The target is an integrase arm-type DNA-binding domain-containing protein from Rhodobacterales, possibly just one domain of it.

Target sequence: MPSLRLTRKSVDALPLTTAGQEFYRDDILRGFGVRVGTRSKVFFAEGQVDRQTKRVSIGRADVIAVDVARKRALGLLSAMAAGRDPSADRRALRS

Starting binder sequence: MTEMEELQERWRRLSEEYDTIQRGHDRVEAEIRAEGGLSVAEQAARYAPYDDAFEEYERGVAEWWRRFDALIAAAS

Here is the predicted structure of the unmutated complex.
């Protein structure tokens, strides 16, 4: 999965796919990236929960700015990693 | 449960919903590659249910951010 510095310019330069999806990771914030499809580009946050990779969308690149999306990703990843996940204690016991 | 804790739980469920849709999309992609010879239009038709499901999922994400922003504004 390729990695690049996500900026308005670099995201705008990513070509839409003819079919399927391509994923690009931000080289500034680990866990932040963009999913590129046939009609749109959607920012996502991806982290580990109980040794499982979870990926969720943040918003469309044509709706929100990259810096806003990165800040949203940081907040979500930080809250989850800091033990703000209600199920974290139970899962810790299983691992 | 606090409203922040409710938002965190809802986000976790949104993450699981994303995974479910993505798994279906990836299975269809593997099927398309194995078949070979499908046109762009035929491939798009195979992906369409998952593209539709992603759009519905994205509406849930937008609502989540609306609630989060309201919570932060109330706390300031």
């Amino acid at each position: 999965m390729p990695s690049l510095r996500l900026t308005r310019k670099s995201v705008d330069a990513l070509p839409l796919t003819t079919a399927g999806q391509e994923f690009y990771r931000d080289d500034i914030l680990r866990g932040f990236g963009v999913r590129v499809g046939t009609r749109s580009k959607v920012f996502f946050a991806e982290g580990q929960v109980d040794r499982q990779t979870k990926r969720v969308s943040i918003g469309r690149a044509d709706v929100i700015a990259v810096d806003v999306a990165r800040k949203r990703a940081l907040g979500l990843l930080s809250a989850m990693a800091a033990g703000r996940d209600p199920s974290a204690d139970r899962r810790a016991l299983r691992s | 449960m606090t409203e922040m804790e409710e938002l965190q739980e809802r986000w976790r469920r949104l993450s699981e919903e994303y995974d479910t849709i993505q798994r279906g999309h990836d299975r269809v992609e593997a099927e398309i590659r194995a078949e070979g010879g499908l046109s762009v239009a035929e491939q798009a038709a195979r992906y369409a249910p998952y593209d539709d499901a992603f759009e519905e999922y994205e509406r849930g994400v937008a609502e989540w951010w609306r609630r989060f922003d309201a919570l932060i504004a109330a706390a300031s």

All structures and binding outcomes here are computed predictions, with no experiment behind them.

Q: Is the binder carrying Y47S predicted to bind more strongly than the starting sequence?

A: No, it is predicted to be weaker. Y47, in the binder's second helix, rests on the target's loop residues A19 and G20. With serine, the binder has no reliable modelled placement. Such small target residues leave a shallow surface that a ring can cover and serine probably cannot reach.

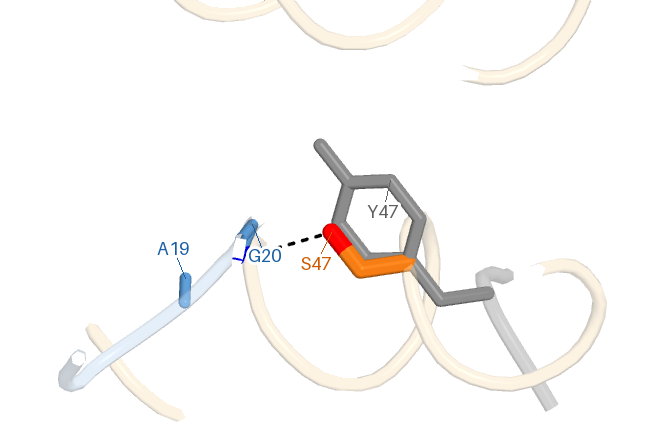
Y47S is shown beside target A19 and G20, with the old side chain gray, the new one orange and target residues blue. Each close-up shows one of several predicted models, with close polar atoms joined by dashes; the description keeps to bonds found in a majority of the models.

Q: Which ranks higher for predicted binding, A44R/E55D or the parent sequence?

A: The candidate, by a wide margin. Neither second-helix position originally holds a steady contact. Now R44 hydrogen bonds to the backbone of target T18 and leans on target T38, while D55 forms a salt bridge with target R39. Binder Y18 also gains packing against target R35, and binder F68 against target L93. Either mutation could drive the gain, and both pass into the parent sequence.

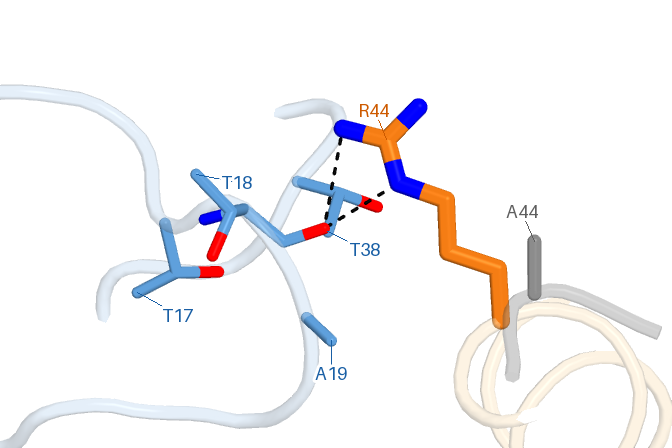
A44R is shown with target T17, T18, A19 and T38.

Q: Would L7P/D51R be a gain or a loss for predicted binding?

A: A large loss. Binder L7 only grazes target S87, and proline makes no lasting contact there. D51 lightly touches target T38 and R39, whereas R51 presses its positive charge close to R39. The binder shifts, its W11 meeting target M80 and its F68 leaving target L93. Charge repulsion and a proline disrupting the first helix are both plausible causes.

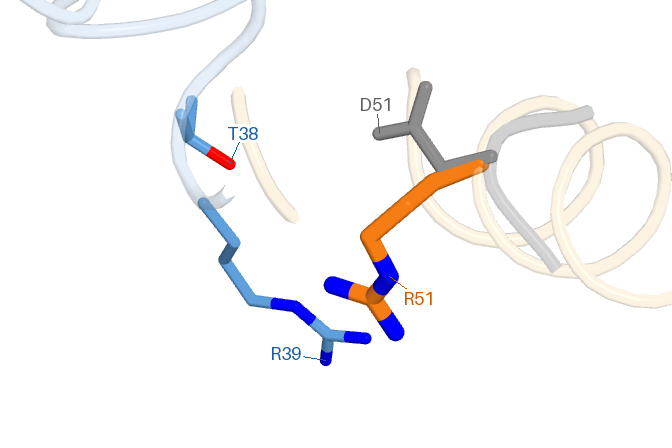
D51R is shown with target T38 and R39.

Q: Would E58D be a step backward in the predictions?

A: Yes, modelled binding worsens. Like E58, the binder's D58 forms a salt bridge with target R35, packs against V42 and hydrogen bonds to S57, all on target strands. However, binder Y18 stops packing against R35. The shorter acid may hold that arginine in a less useful position.

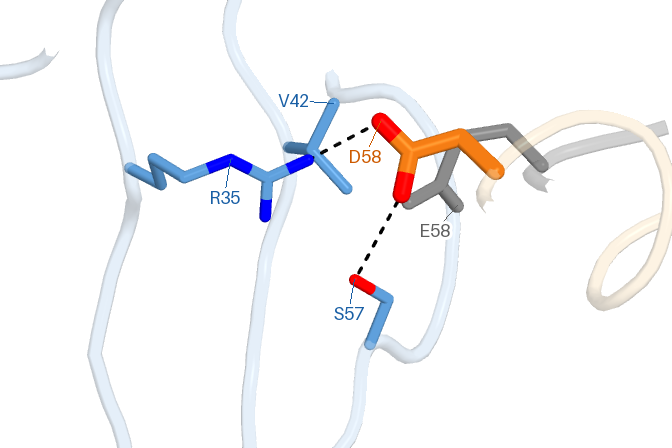
E58D is shown with target R35, V42 and S57.

Q: How is predicted binding affected by Y47W?

A: Very negatively. Tyrosine's fit against target A19 and G20 gives way to a complex that cannot be modelled with confidence. Since serine also does worse, this site seems to want tyrosine's particular size and shape, and tryptophan may be too bulky.

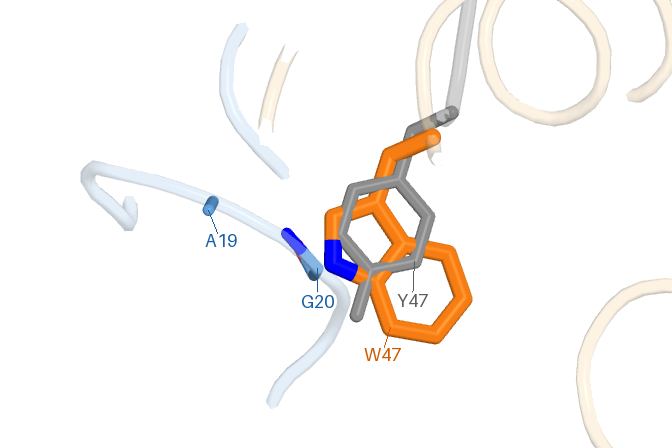
Y47W is shown with target A19 and G20.

Q: Is the D55Q candidate expected to be a stronger binder?

A: No, a much weaker one. Neutral glutamine loses the salt bridge to target R39 and finds no steady replacement. Binder Y18 also loses packing with target R35 and V56, and binder F68 with target L93, suggesting that the charge pair steadies the wider interface.

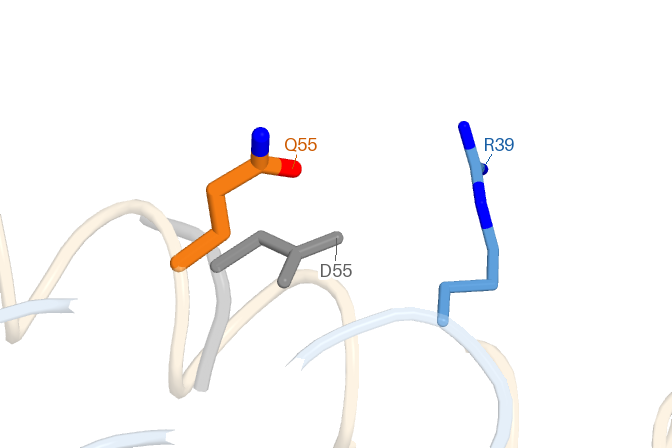
D55Q is shown with target R39.

Q: Between D55S and the parent sequence, which is predicted to bind more tightly?

A: The parent sequence. Serine merely brushes target R39 where aspartate forms a salt bridge, and binder Y18 again slips off target R35 and V56. The setback is smaller than with glutamine, but both point to the value of a negative charge here.

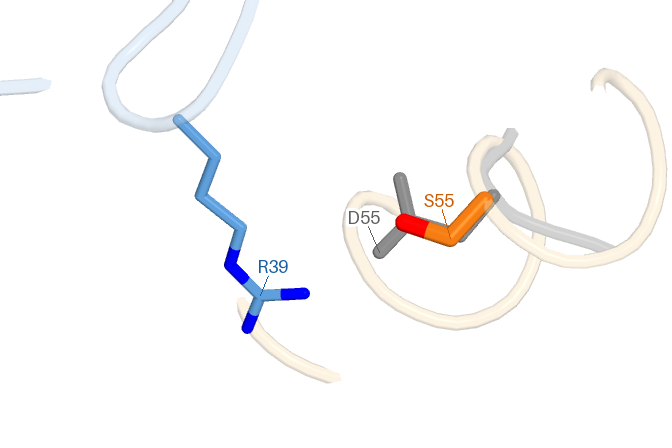
D55S is shown with target R39.

Q: Does Y18T/E58R come out as a gain or a loss in computed binding?

A: A heavy loss. In the parent sequence, the first helix's Y18 hydrogen bonds to target R35 and packs against R35, R55 and V56, while binder E58 pairs with the same R35. The candidate has no dependable bound position. Removing the ring and putting a positive charge opposite R35 could each be responsible.

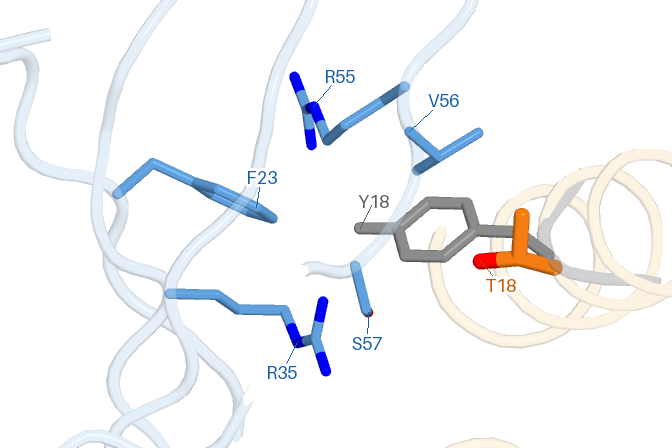
Y18T is shown with target F23, R35, R55, V56 and S57, with the candidate laid onto the parent sequence's pose.

Q: Would D19E/R44A set predicted binding back?

A: Yes, a long way. Binder D19 forms a salt bridge with target K54, and binder R44 reaches target T18 and T38, but the candidate cannot be placed confidently. Glutamate keeps the charge at 19, whereas alanine has no side-chain hydrogen bond to offer, making R44A the likelier cause, though this pair alone cannot prove it.

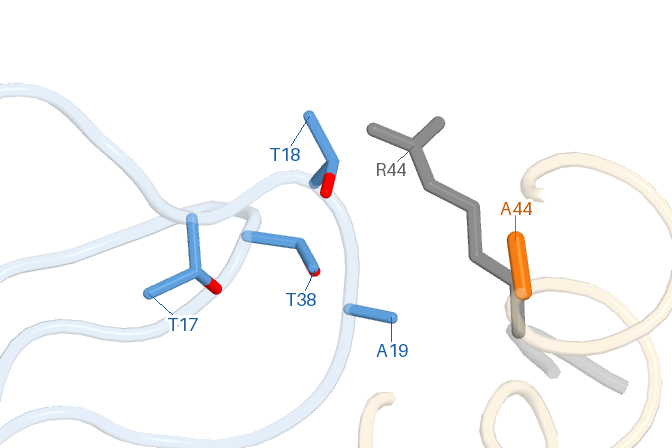
R44A is shown with target T17, T18, A19 and T38.

Q: What does Q8S/H25L do to modelled binding?

A: It weakens it greatly. In the first helix, Q8 packs against target S87 and H25 against target Q21, and their replacements barely reach those partners. Binder R44 and D51 gain contacts, but binder Y18 loses its hydrogen bond to target R35 and its packing with R35 and V56. The two mutations may loosen this helix, though their shares are unknown.

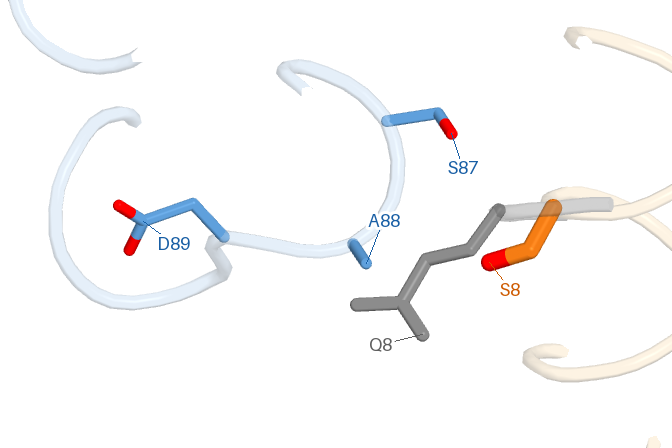
Q8S is shown with target S87, A88 and D89.

Q: Does D19E/R44Q make a stronger binder in the predictions?

A: No, a weaker one. Binder E19 keeps the salt bridge to target K54, and Q44 keeps the hydrogen bond to the backbone of target T18 but leaves T38. Binder Y18 and F68 also lose packing. The drop is milder than with D19E/R44A, which differs only at 44, suggesting that a long hydrogen-bond donor helps there.

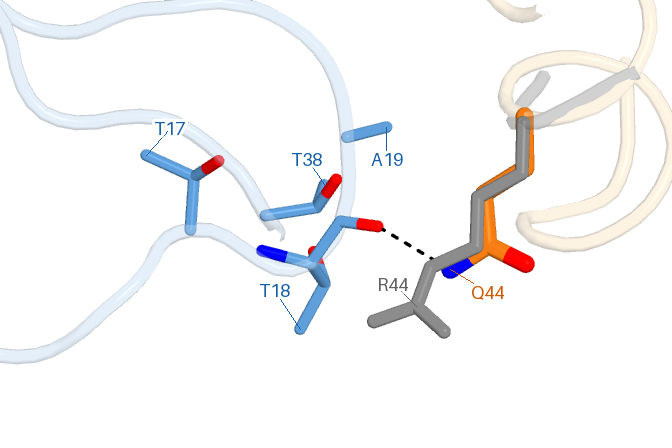
R44Q is shown with target T17, T18, A19 and T38.

Q: Set Y18S against the parent sequence: which is expected to bind more strongly?

A: The parent sequence. Serine keeps a hydroxyl but has no steady contact, giving up tyrosine's hydrogen bond to target R35 and its packing on R35, R55 and V56. The ring probably supplies both packing surface and the reach that the hydroxyl needs.

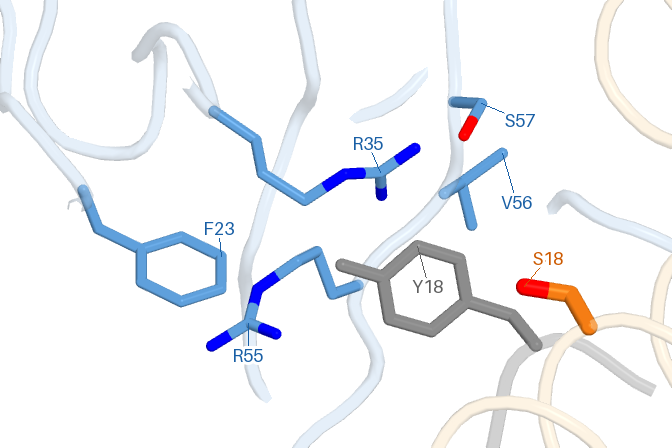
Y18S is shown with target F23, R35, R55, V56 and S57.

Q: Is W11F/A48R a predicted gain or loss for binding?

A: A gain. Binder W11 packs against target V56, L76 and P86, while F11 keeps V56 and L76 and trades P86 for M80. Binder position 48 only skims target R39, before and after. Binder V40 gains contact with target T18 as binder F68 leaves target L93. The smaller ring may suit this hydrophobic patch, but neither mutation is tested alone. Both join the parent sequence.

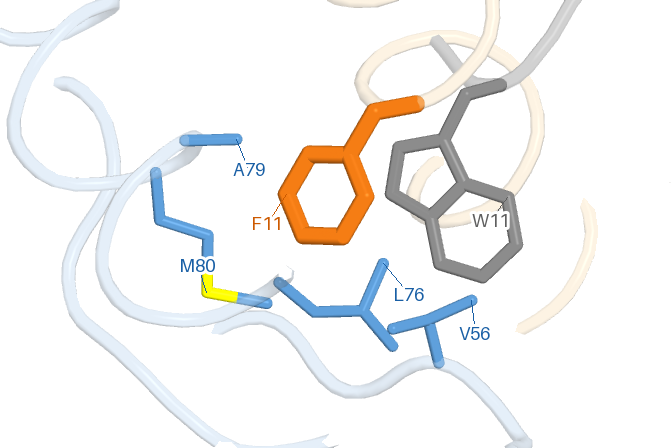
W11F is shown with target V56, L76, A79 and M80, with the old binder laid onto the new pose.

Q: Would W64T be a step backward for expected binding?

A: No, a step forward, and it is carried into the parent sequence. Neither tryptophan nor threonine at this second-helix position touches the target steadily, and binder F11 loses its packing against target V56. The contacts do not explain the improvement.

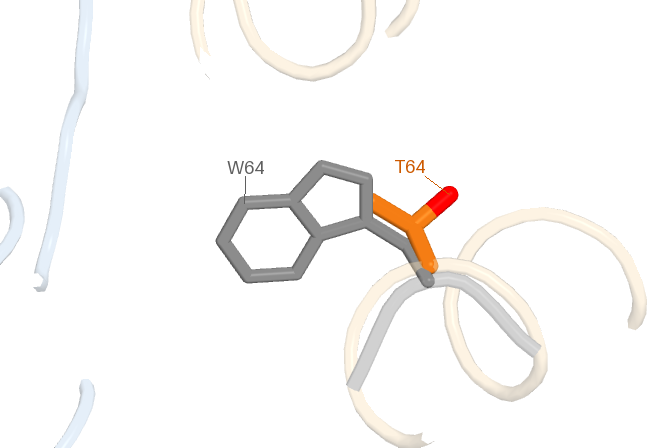
W64T is shown with no target residue close enough to be drawn.

Q: How does predicted binding respond to Y18E?

A: It falls sharply. Glutamate forms salt bridges with target R35 and R55 and still packs on R55, but gives up tyrosine's packing on R35 and V56. Binder Q22 gains a hydrogen bond to target R55, while binder Y57 loses one to the backbone of target S57 and binder V61 leaves target I58. Complementary charge apparently cannot replace the ring's fit.

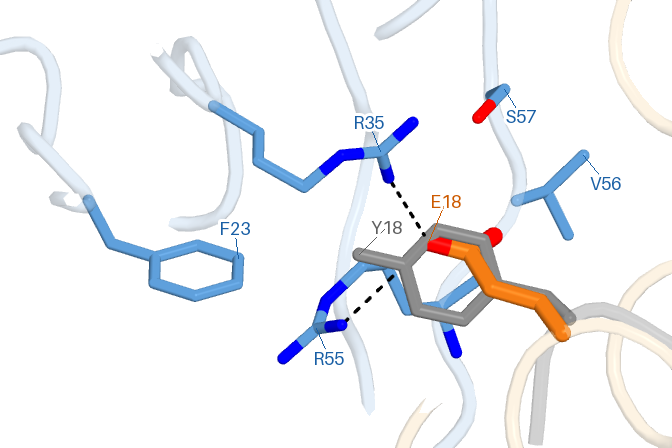
Y18E is shown with target F23, R35, R55, V56 and S57.

Q: Is the S15M candidate predicted to be a stronger binder?

A: Yes, stronger, and the mutation is kept. S15, in the first helix, hardly touches target K54, R55 and V56. Methionine packs against K54, V56 and M80, its long, flexible, nonpolar side chain probably filling space that serine leaves between the target's strand and helix.

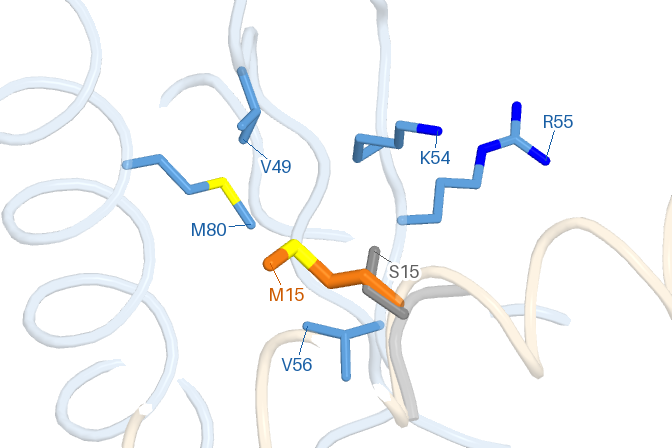
S15M is shown with target V49, K54, R55, V56 and M80.

The best design overall carries W11F/S15M/A44R/A48R/E55D/W64T and is predicted to bind far better than the start.

Final binder sequence: MTEMEELQERFRRLMEEYDTIQRGHDRVEAEIRAEGGLSVAEQRARYRPYDDAFDEYERGVAETWRRFDALIAAAS

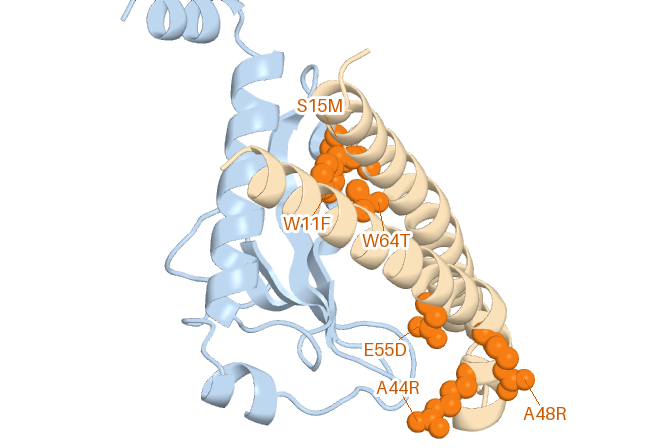
The whole final complex is shown with the target pale blue, the binder pale orange and the side chains that differ from the start as orange spheres.

Q: What does this target want from a binder?

A: The predictions favor well-placed acids facing its arginines: binder D55 opposite target R39, and the longer E58 opposite target R35. They favor tyrosine at binder 18, against target R35, R55 and V56, and at binder 47, over target A19 and G20. Binder 44 appears to need a long hydrogen-bond donor, with arginine faring best, to reach the backbone of target T18. Nonpolar M15 and F11 cover the target's V56, L76 and M80 patch, although only M15 is tested alone. Threonine is preferred to tryptophan at binder 64, for unclear reasons.

The final model also pairs binder E16, D52 and D69 with target K54, R39 and R72, and rests binder Y57, V61 and W65 along target S57 and I58, but no candidate mutates these positions.

The predictions argue against replacing either tested tyrosine, neutralizing D55 or shortening E58. Proline at binder 7, arginine at 51 or 58, and the Q8S/H25L pair are also suspect, though each mutation appears only in combination. New salt bridges are no guarantee of a predicted gain when they come at the cost of good packing.